Client: My target is an HPt domain-containing protein from Candida/Metschnikowiaceae, possibly just one domain of it, and my binder is an antibody Fv.

Target: MSQEQKEKLEKSGLVEWSVFSELVAMDEDEEEFSKGLCQTFVNQFKETAQEIDDNLKSKNLEKLSSLGHYLKGSAAALGLKSISTQCERIQNYGHRVNFDNFKPEKDVDEETDEFWITLIQDAVNKAKSGFEESKAALDEYFEDEL

Starting design: VH: EVQLVQSGAEVKKPGASVKVSCKASGYTFTSAVMYWVRQAPGQGLEWIGEINPRTGVKNFNEKFKSRATLTVDTSTSTAYLELSSLRSEDTAVYYCARSYGDYYWGQGTLVTVSS VL: DIQMTQSPSSLSASVGDRVTITCKASQNVFIALAWFQQKPGKAPKGLIRSGFALQSGVPSRFSGSGSGTDFTLTISSLQPEDFATYYCQQYEGDPSTFGQGTKVEIK

Where does the binder sit?

Consultant: On a largely helical surface with an adjoining loop. All structures and binding effects here are computed estimates that still need experimental confirmation. Numbering runs sequentially along each chain; H: and L: mark the binder's heavy and light chains, and unprefixed residues are the target's.

Client: Does L:Phe30 to Ile, in CDR-L1, give stronger binding than the starting design?

Consultant: No, predicted binding weakens sharply. The phenylalanine lies against Leu37, Thr40, Phe41, Ser74, Ala77 and Leu78, while the variant has no reliable placement. A shorter, branched side chain probably cannot cover this mostly nonpolar patch.

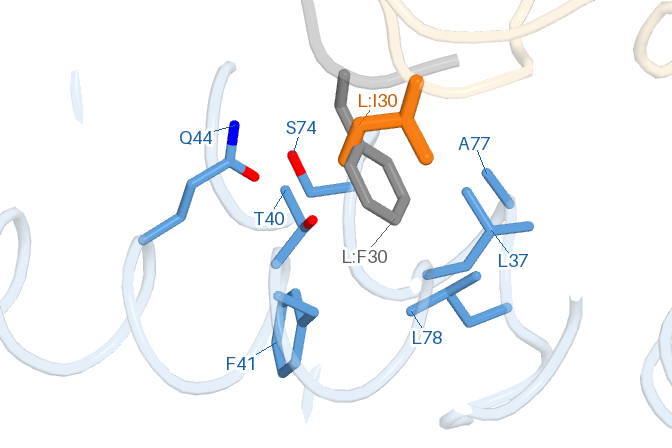
L:Phe30 to Ile near Leu37, Phe41 and Leu78, with the old side chain gray, the new one orange and target residues blue. In every panel, a dashed line is a polar contact in that particular model; a bond that most other predictions lack is treated as absent in the text.

Client: Do L:Glu92 to Arg, L:Gly93 to Ser and L:Asp94 to His, together in CDR-L3, improve affinity?

Consultant: No, predicted affinity drops steeply. L:Glu92 hydrogen-bonds to Gln44 and Ser74 and rests on Tyr70, while the other two graze His69. The variant's binding geometry is uncertain, and no single substitution can be blamed.

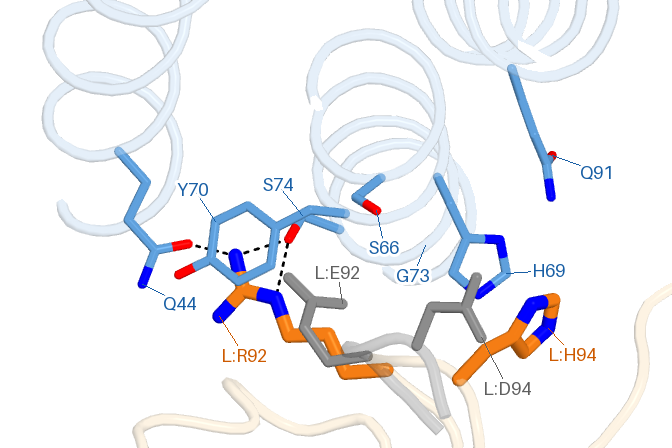
L:Glu92 to Arg and L:Asp94 to His near Gln44, His69, Tyr70 and Ser74.

Client: Give me a call on L:Asp94 to Glu alone: keep, cut or indifferent?

Consultant: Indifferent; modelled binding is about flat. Aspartate only brushes His69, whereas the longer glutamate leans on it and hydrogen-bonds to His69 and Gln91. Those bonds may merely replace bonds to water. The incumbent, our best design so far, stays.

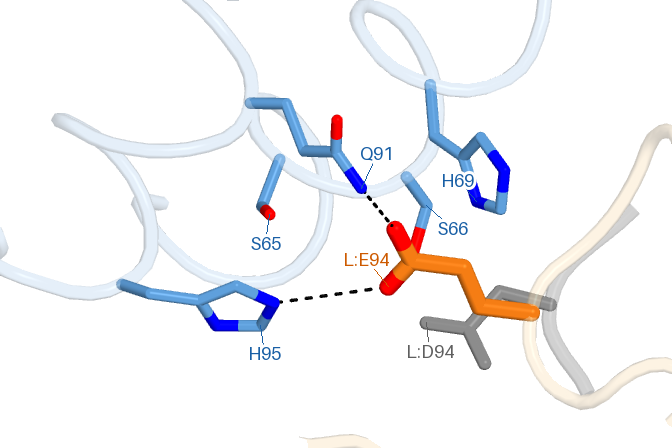
L:Asp94 to Glu near His69 and Gln91.

Client: Is L:Arg49 to Ala, in the framework, neutral for binding?

Consultant: No, it is predicted to be very detrimental. The arginine forms a salt bridge with Glu22, which alanine cannot do, and the variant finds no convincing position. That charge pair likely helps anchor the light chain.

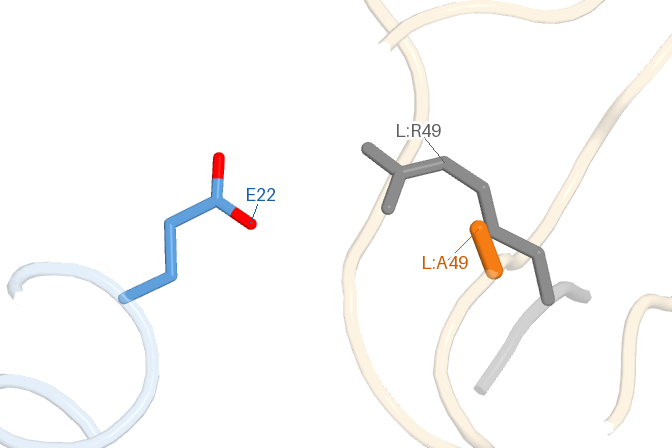
L:Arg49 to Ala near Glu22.

Client: Does H:Val33 to Asp, in CDR-H1, strengthen binding?

Consultant: No, computed binding roughly matches the incumbent's, which stays. Neither side chain touches the target consistently, which may be why the charge is tolerated. Elsewhere L:Asp94 settles against His69, without evident benefit.

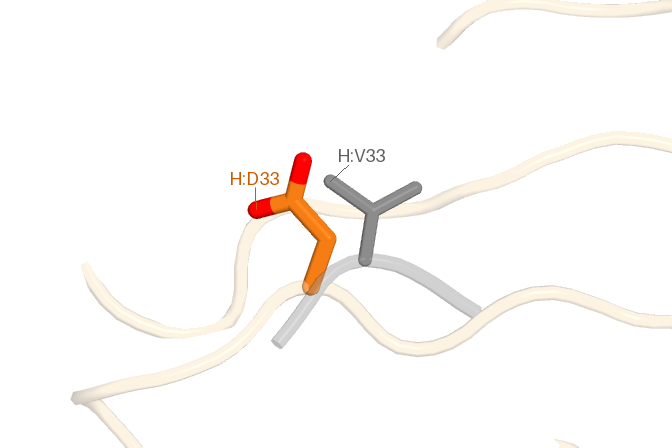
H:Val33 to Asp, with no target residue close enough to draw.

Client: Does L:Phe52 to His, in CDR-L2, improve affinity?

Consultant: No, expected affinity falls a long way. Phenylalanine nestles against Glu22, Leu23, Met26 and Phe33; with histidine, the complex cannot be modelled confidently. A smaller, polar ring presumably suits these largely greasy neighbours poorly.

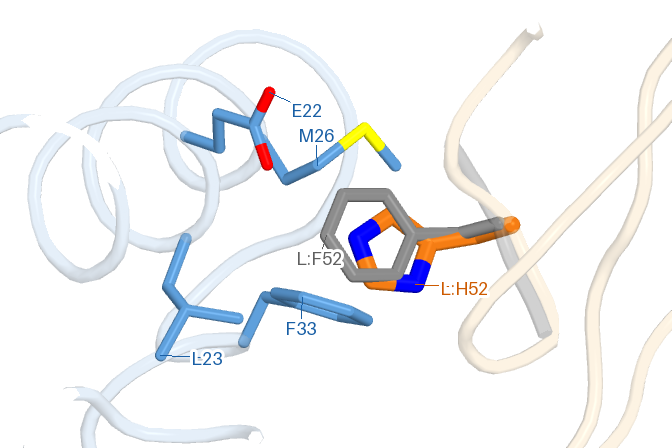
L:Phe52 to His, laid onto the earlier design's pose, near Glu22, Leu23, Met26 and Phe33.

Client: Keep, cut or indifferent on H:Thr55 to Val, L:Val29 to Ile and L:Asp94 to His together?

Consultant: Cut; predicted binding is far worse. H:Thr55, in CDR-H2, rests on Phe99, L:Val29 in CDR-L1 makes no lasting contact, and L:Asp94 skims His69. The variant lacks a dependable pose. L:His94 appears in both poorly faring combinations, which makes it suspect, but it is never tested alone.

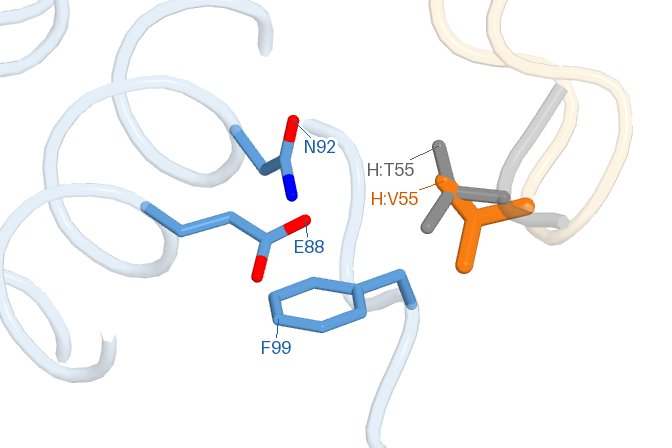
H:Thr55 to Val, laid onto the earlier design's pose, near Glu88, Asn92 and Phe99.

Client: Is H:Asn52 to Tyr, in CDR-H2, neutral?

Consultant: No, it is strongly detrimental in the predictions. Asparagine sits just within reach of Glu88, and the tyrosine variant has no trustworthy placement. The bulky ring may crowd this polar spot.

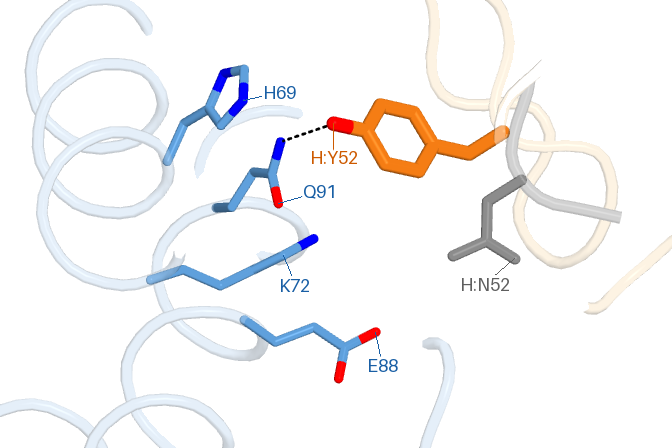
H:Asn52 to Tyr near Lys72, Glu88 and Gln91.

Client: Does H:Val57 to Leu, also in CDR-H2, bring stronger binding?

Consultant: Yes, stronger binding is predicted. Valine touches Asn92 and Val97; leucine trades Val97 for Gln91 and His95, keeping Asn92. H:Thr55 also now packs against Asn92 and hydrogen-bonds to it. The longer side chain seems to seat the loop better, and this becomes the incumbent.

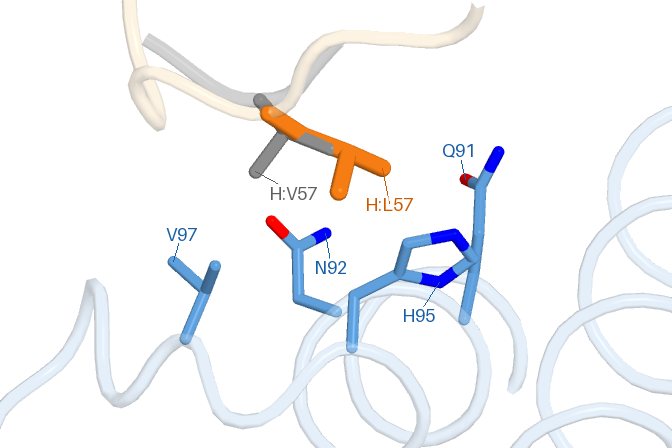
H:Val57 to Leu near Gln91, Asn92, His95 and Val97.

Client: Does L:Ala32 to Leu, in CDR-L1, improve affinity?

Consultant: Yes, modelled affinity improves. Alanine has no steady contact, but leucine reaches Gly73, plausibly filling the space that glycine's lack of a side chain leaves. L:Glu92 gains a backbone hydrogen bond to His69, although L:Asn28 loses its hydrogen bond to Gln44 and L:Phe30 leaves Ala77. L:Leu32 joins H:Leu57 in the incumbent.

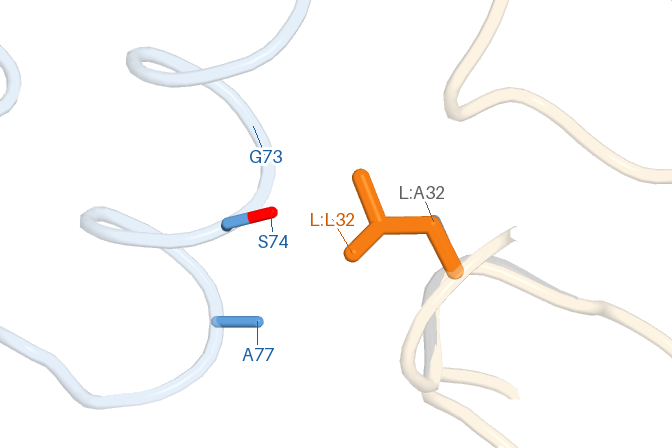
L:Ala32 to Leu near Gly73, Ser74 and Ala77.

Client: Your call on H:Asn59 to Gln, in CDR-H2?

Consultant: Indifferent; predicted binding barely moves. Asparagine grazes Gln91 and His95, and glutamine grazes His69 and Gln91, so either amide looks peripheral. L:Gly93 gains a backbone hydrogen bond to His69, but the incumbent stands.

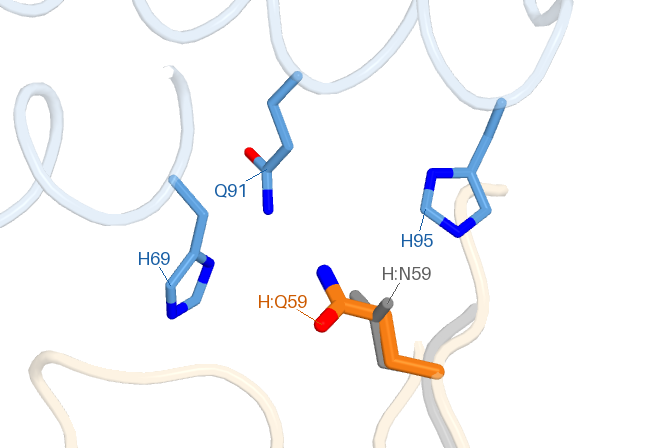
H:Asn59 to Gln near His69, Gln91 and His95.

Client: Is H:Arg54 to Ser, in the same loop, neutral?

Consultant: No, it is computed to be detrimental. Arginine forms a salt bridge with Glu88, while the short, uncharged serine holds no contact. Losing that pairing is the likely cost.

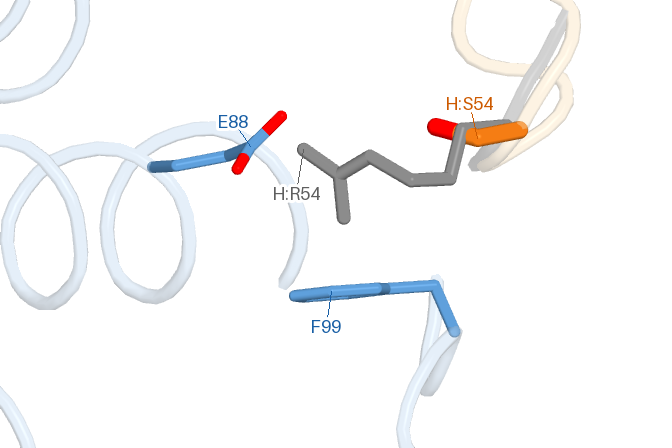
H:Arg54 to Ser near Glu88 and Phe99.

Client: Does L:Phe30 to Leu bind more strongly than the incumbent?

Consultant: No, predicted binding is much weaker. Both side chains touch Leu37, Thr40, Ser74 and Leu78, and the only loss is L:Glu92's backbone hydrogen bond to His69, so contacts hardly explain the size of the drop. Taken with isoleucine, it suggests the patch needs a broad aromatic ring.

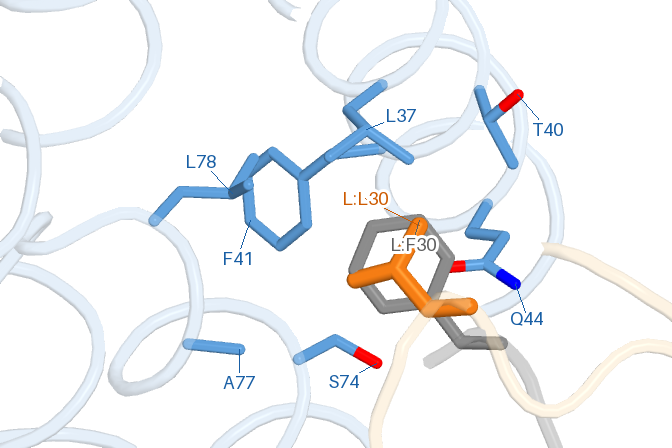
L:Phe30 to Leu near Leu37, Thr40, Ser74 and Leu78.

Client: Do H:Tyr100 to Gly in CDR-H3, with L:Tyr91 to Ser and L:Glu92 to Arg in CDR-L3, improve affinity?

Consultant: Yes, predicted affinity improves, and all three are kept. H:Gly100 gives up a faint contact with Glu16, and L:Ser91 brushes His69 as tyrosine does. L:Arg92 stays on Tyr70 but loses the hydrogen bonds to His69 and Ser74. L:Leu32 adds Tyr70 and Ser74, while L:Phe30 loses Leu37. Removing two large rings may let the loops resettle, but no substitution can take individual credit. L:Arg92 also features in an earlier, much poorer combination, so its surroundings seem to matter.

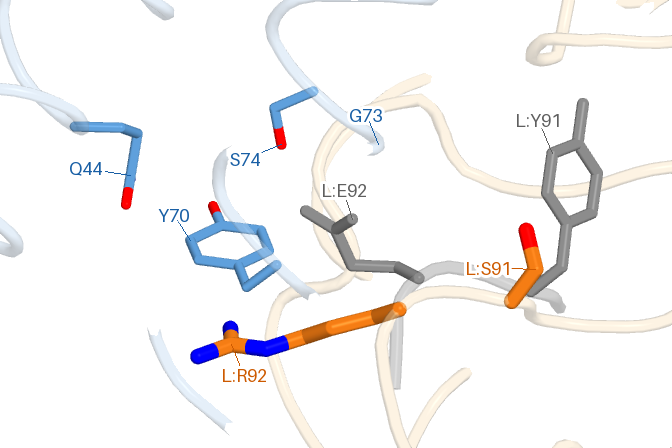
L:Glu92 to Arg and L:Tyr91 to Ser near Gln44, Tyr70, Gly73 and Ser74.

Client: Which design is best overall?

Consultant: That one, carrying H:Leu57, H:Gly100, L:Leu32, L:Ser91 and L:Arg92. It is predicted to bind far better than the start, with a confidently modelled interface.

Final design: VH: EVQLVQSGAEVKKPGASVKVSCKASGYTFTSAVMYWVRQAPGQGLEWIGEINPRTGLKNFNEKFKSRATLTVDTSTSTAYLELSSLRSEDTAVYYCARSGGDYYWGQGTLVTVSS VL: DIQMTQSPSSLSASVGDRVTITCKASQNVFILLAWFQQKPGKAPKGLIRSGFALQSGVPSRFSGSGSGTDFTLTISSLQPEDFATYYCQQSRGDPSTFGQGTKVEIK

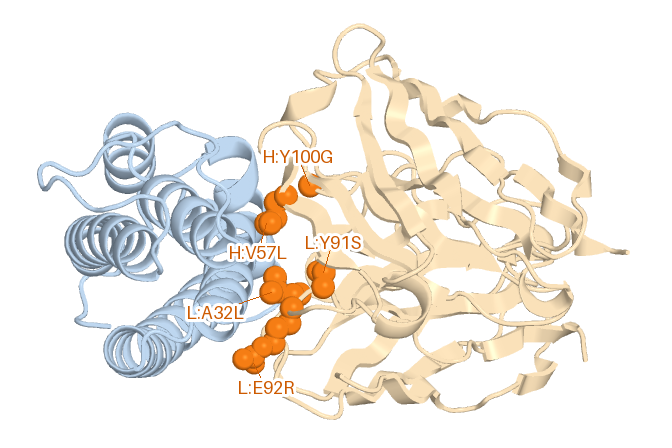
The whole final complex, target pale blue and binder pale orange, with side chains that differ from the start as orange spheres.

Client: What does this target want from a binder?

Consultant: The predictions favor phenylalanine at L:30, against Thr40, Phe41 and Leu78, and at L:52, against Leu23, Met26 and Phe33. They favor arginines at L:49 and H:54, pairing with Glu22 and Glu88, and leucines at L:32 over Gly73 and at H:57 along Gln91, Asn92 and His95. Small polar residues suit H:52 and H:55, which hydrogen-bond to Glu88 and Asn92 in the final model.

They argue against smaller aliphatic residues at L:30, histidine at L:52, tyrosine at H:52 and breaking either salt bridge, with histidine at L:94 only under suspicion. Extra hydrogen bonds around His69 do not by themselves promise better predicted binding.